# Mutations in a minibinder for a bacterial DUF1971 domain-containing protein

The target is a bacterial DUF1971 domain-containing protein.

Target sequence: MPLNLTAYQKTPVFTQETIPKVLLHRHTTKEGSWGKISIISGQLCYRILTDPPEEYWLTPDSPGIVEPQVPHQVESLDPVEFYVEFYHEAES

Starting binder sequence: GRVVRELKEILKKYGLEKEYTIEQEGDIIIVKAKDGEEVEFGVNEKERVIDYLIFMQALNNKKIALKLLNDYSKYMPKEFREVLLKMINQ

The predicted pose of the binder on its target:
Amino acid sequence: MPLNLTAYQKTPVFTQETIPKVLLHRHTTKEGSWGKISIISGQLCYRILTDPPEEYWLTPDSPGIVEPQVPHQVESLDPVEFYVEFYHEAES
Amino acid sequence: GRVVRELKEILKKYGLEKEYTIEQEGDIIIVKAKDGEEVEFGVNEKERVIDYLIFMQALNNKKIALKLLNDYSKYMPKEFREVLLKMINQ
Repeated sequence: MPLNLTAYQKTPVFTQETIPKVLLHRHTTKEGSWGKISIISGQLCYRILTDPPEEYWLTPDSPGIVEPQVPHQVESLDPVEFYVEFYHEAES
Repeated sequence: GRVVRELKEILKKYGLEKEYTIEQEGDIIIVKAKDGEEVEFGVNEKERVIDYLIFMQALNNKKIALKLLNDYSKYMPKEFREVLLKMINQ
């Protein structure tokens, strides 16, 4: 995660019942926009949908980093509390 | 098809047609944002596309988000609706 990022948005806390459905689908973020997925409790599966796909289990000690324009999704089969912070790159 | 046409009419109704393109490839609907964001949905998931639009507008244009939420939240889970309202009212 680059050091020159500026935070511009933070979501409320989501649970397995309130996760925006877009996050459950394969999607990409816009150019220059990074995300940080922070787990308050439980765990969340984070999939990077490259070939081959990569899978990470996010926990309170292991946040997720969403890189711009990389296809991804999340999945929650168990109770979880998490939120997402969005950052802009400061590019010249 | 019919779902794509209906979704395009929703975009037009809320002034979003310049921000999003909706395409269909077989049983997949692809929603492309002007800024490069892209999301895939099943052709039977029209309401999920609407949920996505509300979520994105809650982040970007709270007035449009509130209009969409008021018009389309009837079948939305109560907990998710409450989260969207919190985002809109921030």

All structures and binding outcomes described here are computational predictions, and none has been measured.

## Round 1: L59Q

The mutation L59Q, in the binder's second helix, is disfavored by the calculation, and the starting sequence remains the working design. A polar amide replaces a hydrophobic side chain of similar size. Neither sequence can be placed reliably on the target, so the result cannot be traced to a contact.

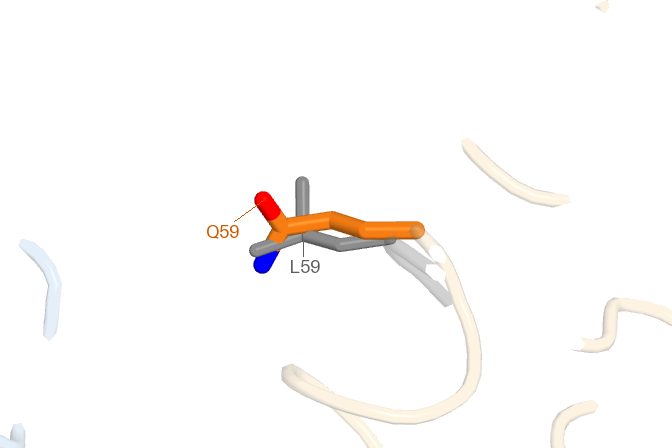
L59Q, with the old binder laid onto the new pose, the old side chain in gray and the new one in orange; target residues, blue in close-ups, are too distant to appear here. Only one of the repeated predictions is pictured each time, with dashes for its possible hydrogen bonds; the discussion ignores those that don't recur across predictions.

## Round 2: E38D

E38D, in the binder's third strand, is also disfavored and is dropped. Aspartate keeps the negative charge but holds it closer to the backbone, and it generally suits a strand less well than glutamate. Either difference could matter, although the binding mode is uncertain both before and after.

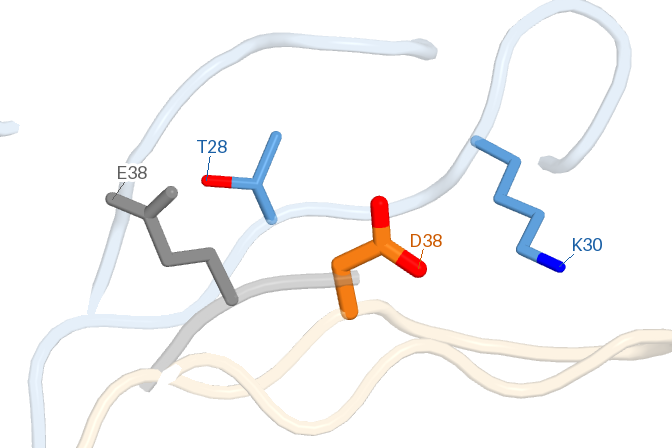
The E38D site, with target residues T28 and K30.

## Round 3: V39Y and E40N

V39Y and E40N together are disfavored by the calculation, and neither is kept. The pair puts a large aromatic ring in place of a compact valine on the third strand and removes the charge next to it. There is no dependable model of either complex, and the effects of the two mutations cannot be separated.

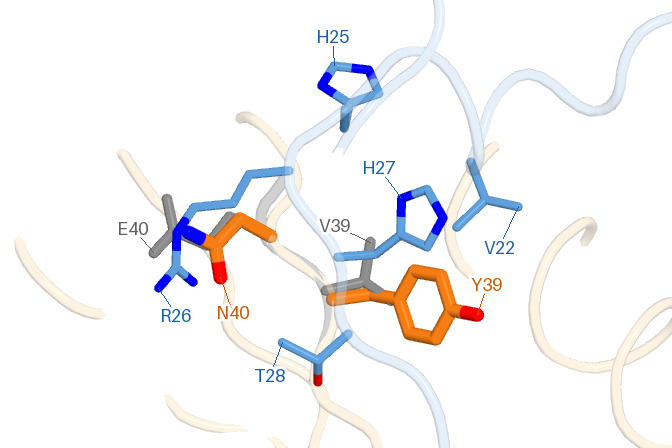
V39Y and E40N, shown with target residues V22, H25, R26, H27 and T28.

## Round 4: E40T

E40T comes out about level with the working design, which retains E40. While the glutamate's contacts are undetermined, T40 is modelled with a hydrogen bond between its backbone and that of target R26. Threonine is well suited to strands and may support this pairing, but the bond brings no clear overall advantage.

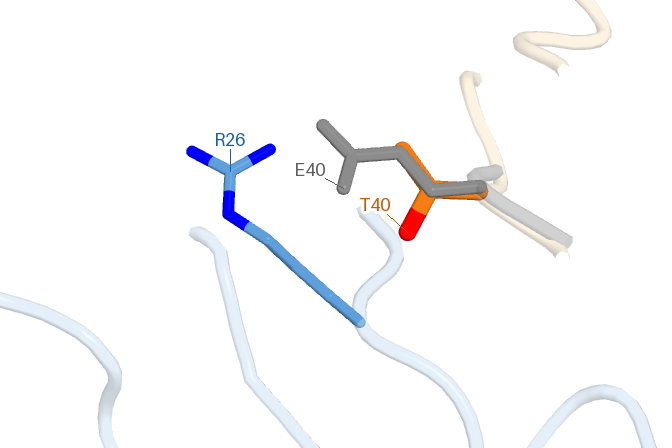
E40T beside target residue R26.

## Round 5: F41Q

F41Q, further along the third strand, is disfavored, so the phenylalanine stays. Glutamine gives up a flat hydrophobic surface that could serve either the binder's own fold or an interface. With neither sequence reliably positioned on the target, these possibilities remain open.

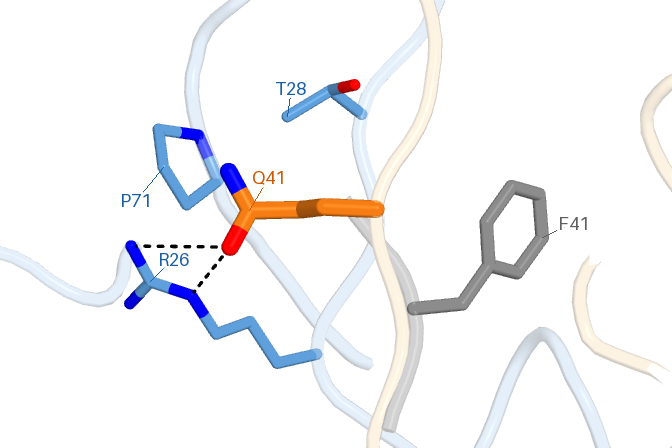
F41Q, with the old binder superimposed on the new pose and target residues R26, T28 and P71 drawn.

## Round 6: Y75E

Y75E leaves the calculation essentially indifferent and is not adopted. The tyrosine lies in a binder loop and has no reliably assigned partner, and the glutamate makes no persistent contact with the target. A location outside the interface would explain why such different side chains fare alike.

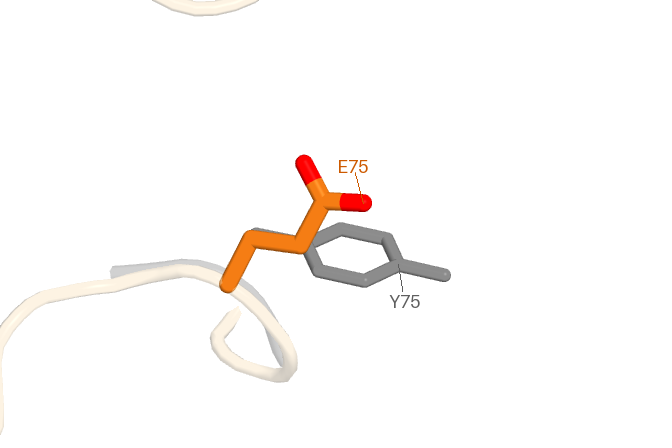
The Y75E site, with no target residue near enough to be drawn.

## Round 7: E79N

E79N, in the binder's fourth helix, is likewise neutral, and the working design is unchanged. A shorter, uncharged amide replaces the carboxylate. Neither version settles into a well-defined complex, so the round suggests only that removing this charge is not enough to help.

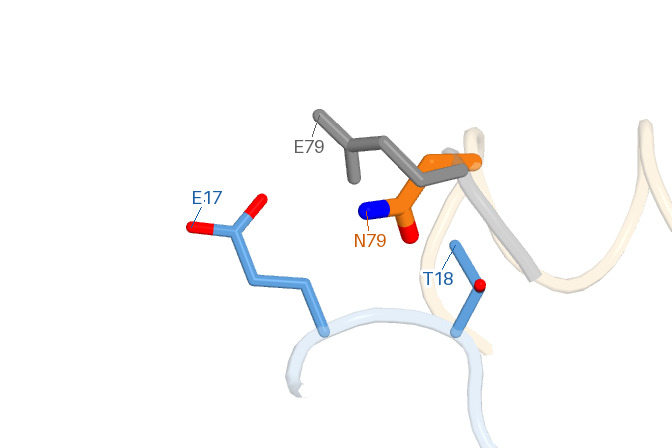
E79N, with target residues E17 and T18.

## Round 8: V39R

V39R is disfavored by the calculation and set aside. Valine's small, branched side chain fits a strand well, whereas arginine is long, charged and costly to bury. A preference for a compact hydrophobic residue would agree with both this result and the pair containing V39Y, though no trustworthy contacts are available in either round.

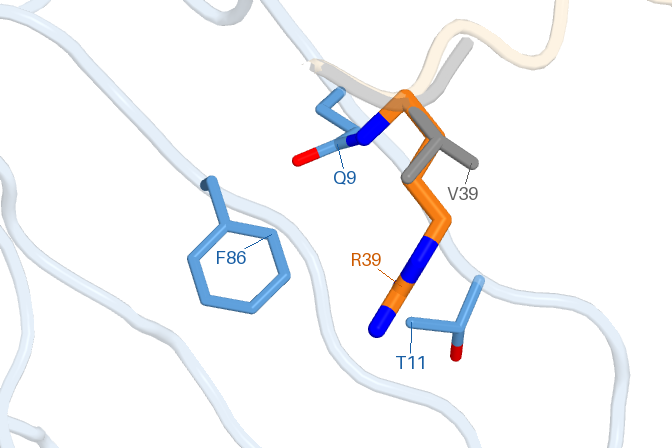
V39R, with the old binder overlaid on the new pose, and target residues Q9, T11 and F86.

## Round 9: F55K

F55K, in the second helix, is also disfavored, and F55 is retained. Lysine is readily accommodated in helices, so the cost more plausibly comes from exchanging a hydrophobic ring for a charge. The binder's placement is too uncertain, with either residue, to confirm this.

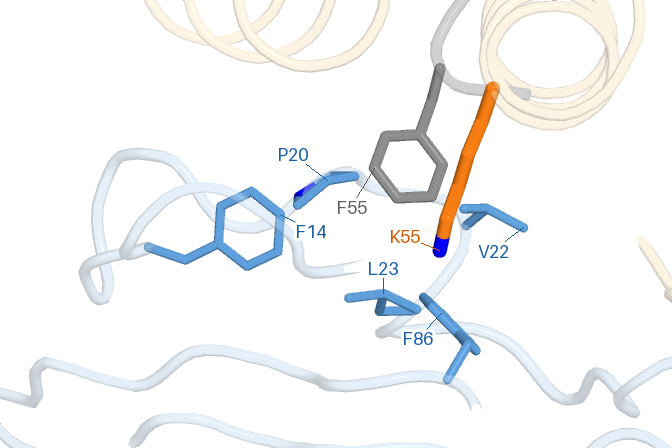
F55K, shown with target residues F14, P20, V22, L23 and F86.

## Round 10: E37R and F55D

Combining E37R with F55D is disfavored, and both are discarded. The first reverses a charge on the third strand, and the second puts an acid on the second helix. Variants with either charge at binder position 55 have now fared poorly, which fits a need for hydrophobicity. However, E37R may share the responsibility, and the binding mode remains unresolved.

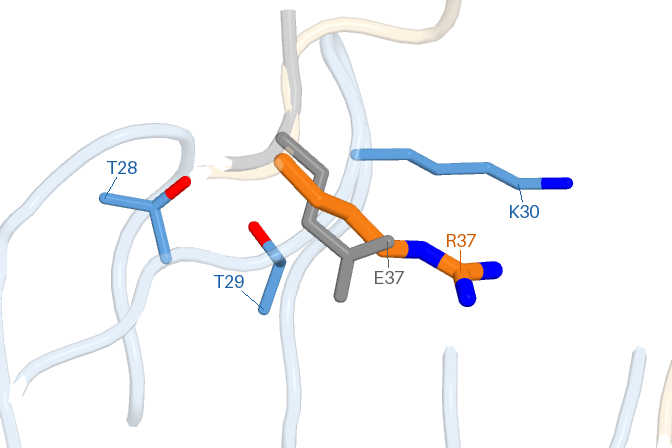
The E37R site, with target residues T28, T29 and K30.

## Round 11: E40R and E45M

E40R with E45M is disfavored as well, leaving the working design as it was. The pair reverses a charge on the third strand and removes another from a nearby binder loop, making the binder more positive. No reliable contacts explain the outcome, and it cannot be assigned to either mutation alone.

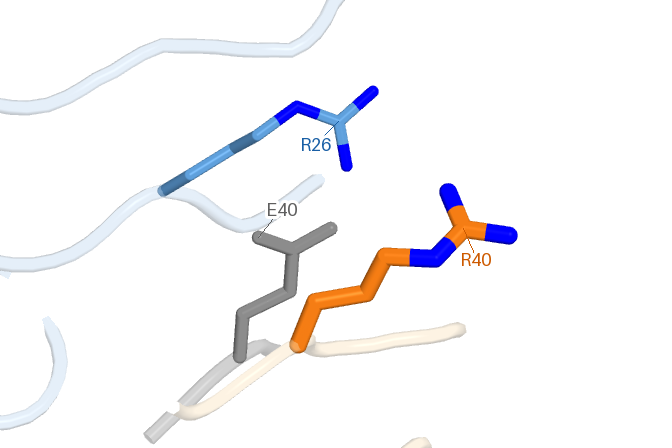
E40R and target residue R26.

## Round 12: E79H

E79H is disfavored by the calculation and is not kept. Because asparagine is tolerated at this fourth-helix position, loss of the negative charge is unlikely to be the whole cause. The bulk or shape of the imidazole ring may be responsible, but the modelled complexes are too doubtful to say.

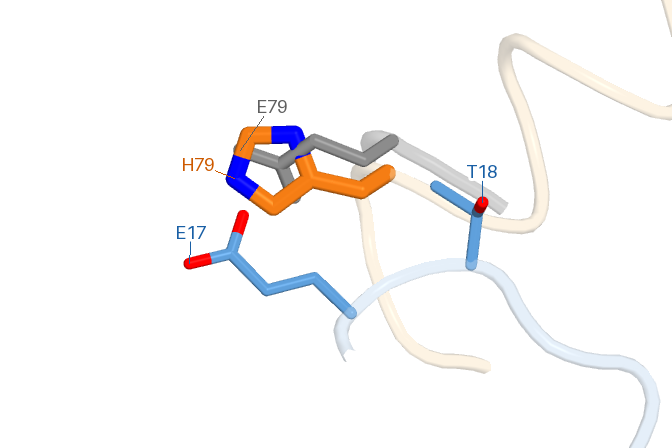
E79H, with target residues E17 and T18.

## Round 13: R48D

R48D, in the second helix, is strongly favored by the calculation and enters the working design. With arginine here, the binder has no well-defined position on the target. With aspartate it has one, in which D48 rests against target K21 and forms a hydrogen bond with target H25.

A long, positive arginine would plausibly be repelled by the target's lysine and might crowd the site. A short carboxylate complements that charge and can accept a hydrogen bond from histidine. Since size and charge change together, their separate contributions are unknown.

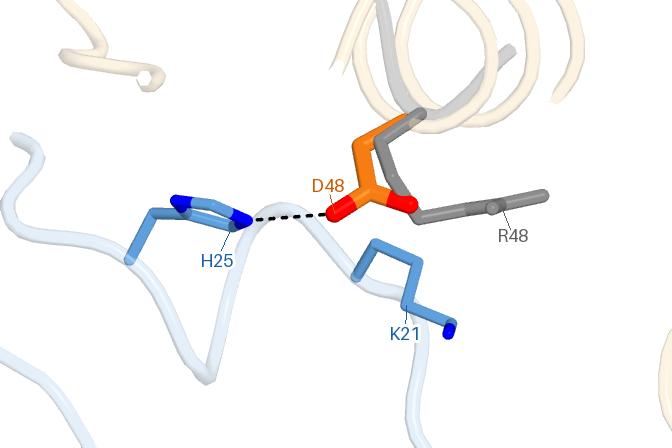
R48D, with target residues K21 and H25.

## Round 14: A58L

Against the working design that now carries D48, A58L is disfavored and is dropped. Neither alanine nor leucine at this second-helix position keeps up a contact with the target. Binder E37 gains packing against target T29, which does not explain the decline. One possibility is that the larger side chain fits poorly within the binder itself.

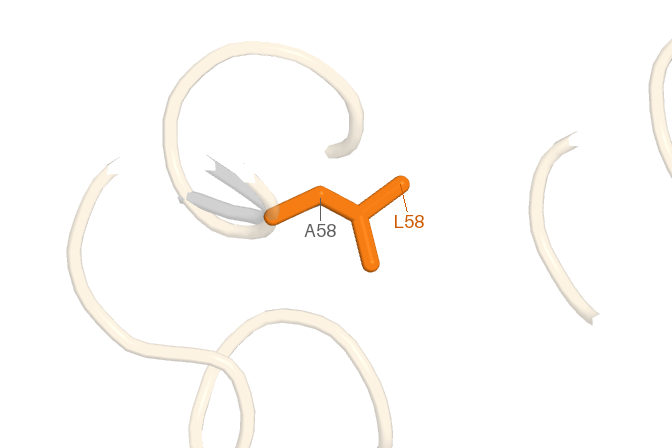
The A58L site, where no target residue lies close enough to be shown.

## Round 15: L84Y

L84Y, in the fourth helix, is strongly favored, and it joins R48D in the working design. The leucine has no lasting contact with the target, and the tyrosine only grazes target P20 and K21.

More changes occur elsewhere. Binder E37 now lies against target T29, binder D51 forms a hydrogen bond to the backbone of target K21, and binder L59 meets target F86. In exchange, the backbone hydrogen bond between binder D35 and target E31 disappears, as does the packing of binder F55 with target F14 and of binder F80 with target P20. The tyrosine's own contact seems too slight for so large a gain, so it may act by adjusting how the binder sits on the target.

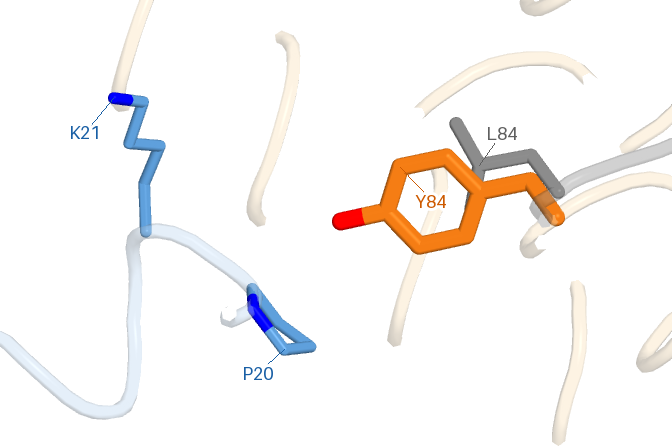
L84Y, with target residues P20 and K21.

## Round 16: E79K

E79K is neither favored nor disfavored, and E79 stays. The glutamate sits close to target E17, an apparently repulsive arrangement, whereas the lysine lies against E17 and forms a salt bridge with it. The better charge match yields no clear benefit. Surface ion pairs often contribute little because water screens them and competes for the charged groups, and that may be the case here.

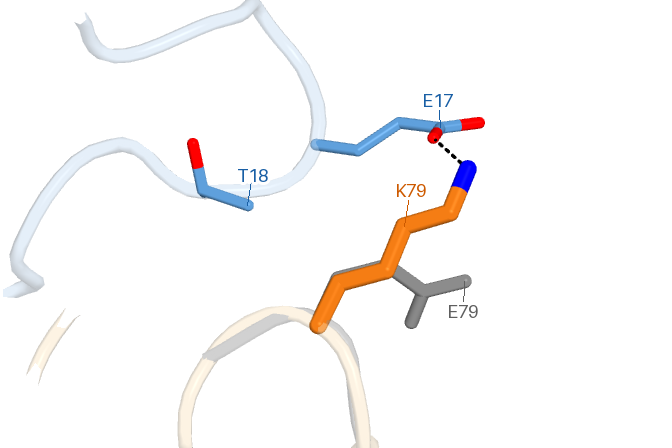
E79K, shown with target residues E17 and T18.

## Round 17: F41H

F41H is strongly disfavored by the calculation, and the working design keeps F41. Both rings sit against target H25, so the contacts alone do not account for the loss. Histidine is smaller and more polar than phenylalanine, and polar glutamine is also disfavored here in the starting sequence. Together these results suggest that the position needs hydrophobicity, which a ring shape alone does not supply.

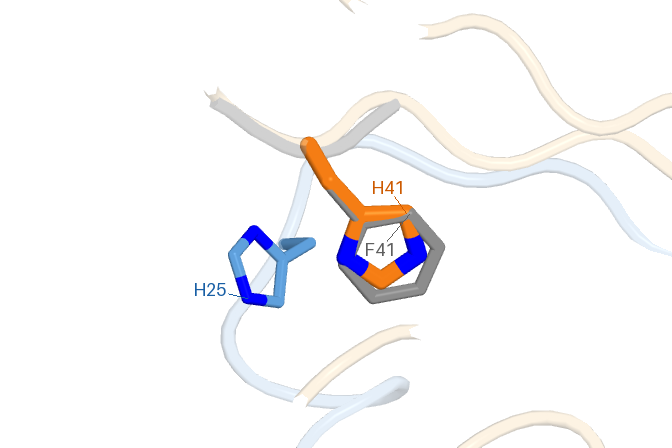
F41H beside target residue H25.

## Round 18: M56A and F80M

M56A and F80M together are favored, and both pass into the working design. Binder position 56, in the second helix, has no consistent target contact as either methionine or alanine. In the fourth helix, F80 touches target T18, I19 and K21, while M80 keeps only T18 and I19. Elsewhere, binder D35 regains its backbone hydrogen bond with target E31, and the backbone of binder G36 gains a hydrogen bond to target Q69.

A flexible methionine and a small alanine may let the helices settle in a way that helps the third strand and its preceding loop engage the target. Neither mutation is tested alone, so the gain belongs to the pair.

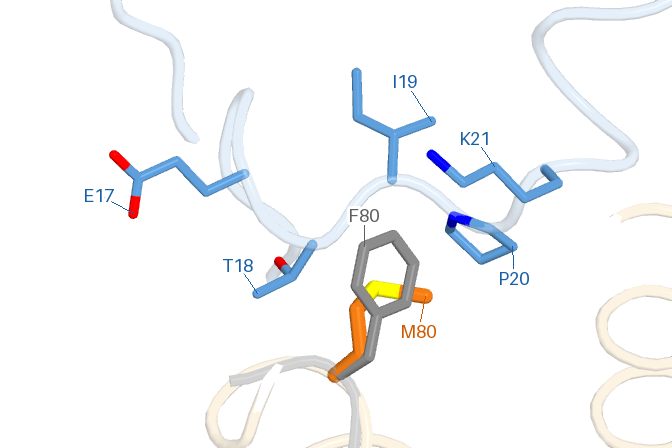
F80M, with target residues E17, T18, I19, P20 and K21.

## Round 19: L59I and M80L

L59I with M80L makes little difference to the calculation, and the pair is not carried forward. Binder L59 contacts target Q9 and F86, and its backbone forms a hydrogen bond to Q9, whereas I59 preserves only the packing with Q9. Binder L80 stays against target T18 but loses the methionine's contact with I19.

Meanwhile, binder F55 reaches target F86 and binder V83 reaches target P12, as binder M87 parts from target F14. These conservative mutations appear to redistribute the hydrophobic packing, with gains and losses roughly in balance.

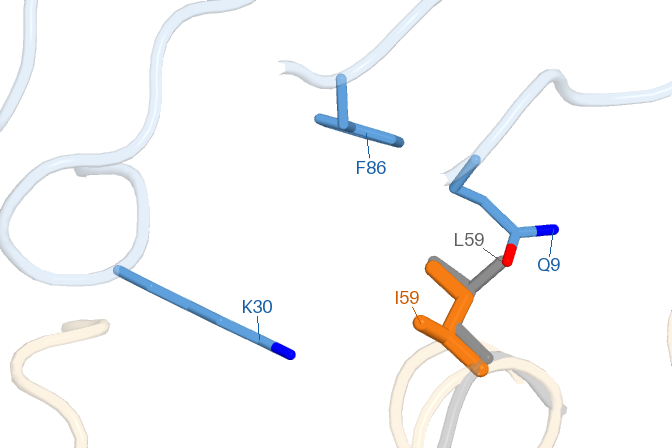
L59I, with target residues Q9, K30 and F86.

## The design with R48D, M56A, F80M and L84Y

The best design of the series is the one from round 18, which carries R48D, M56A, F80M and L84Y. The calculation strongly favors it over the starting sequence and predicts its interface with confidence.

Final binder sequence: GRVVRELKEILKKYGLEKEYTIEQEGDIIIVKAKDGEEVEFGVNEKEDVIDYLIFAQALNNKKIALKLLNDYSKYMPKEMREVYLKMINQ

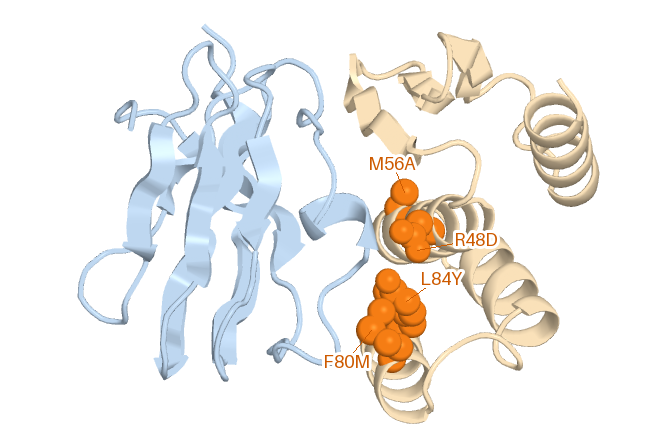
The final complex, with the target in pale blue, the binder in pale orange and the side chains that differ from the start as orange spheres.

## What the predictions favor against this target

The predictions favor a binder strand that pairs with the target loop running from H25 to E31. Binder E38 and E40 make backbone hydrogen bonds with target T28 and R26, respectively, and binder D35 extends the pairing to target E31. Acidic side chains suit the basic residues of this loop, with salt bridges from binder D35 to target K30 and from binder E40 to target R26, although threonine is tolerated at position 40 in the starting sequence. The strand also appears to need a compact hydrophobic residue at position 39, against target V22 and H27, and a nonpolar ring at position 41, against target H25.

On the second helix, the clearest preference is for a short acid at position 48, beside target K21 and H25, while binder D51 bonds to the backbone of K21. The remaining helical contacts are largely hydrophobic. Binder Y52 and F55 cover target V22, F55 also meets target P20, and binder L59 reaches target Q9 and F86. On the fourth helix, M80, V83 and M87 lie over the patch formed by target P12, F14, T18 and I19. Tyrosine is strongly preferred to leucine at binder position 84, probably for indirect reasons, and A56 and M80 are favored as a pair.

The predictions argue against arginine at binder positions 39 and 48, polar replacements at 41, 55 and 59, a bulkier residue such as leucine at 58, and histidine at 79. They give no clear reward for a salt bridge from binder position 79 to target E17.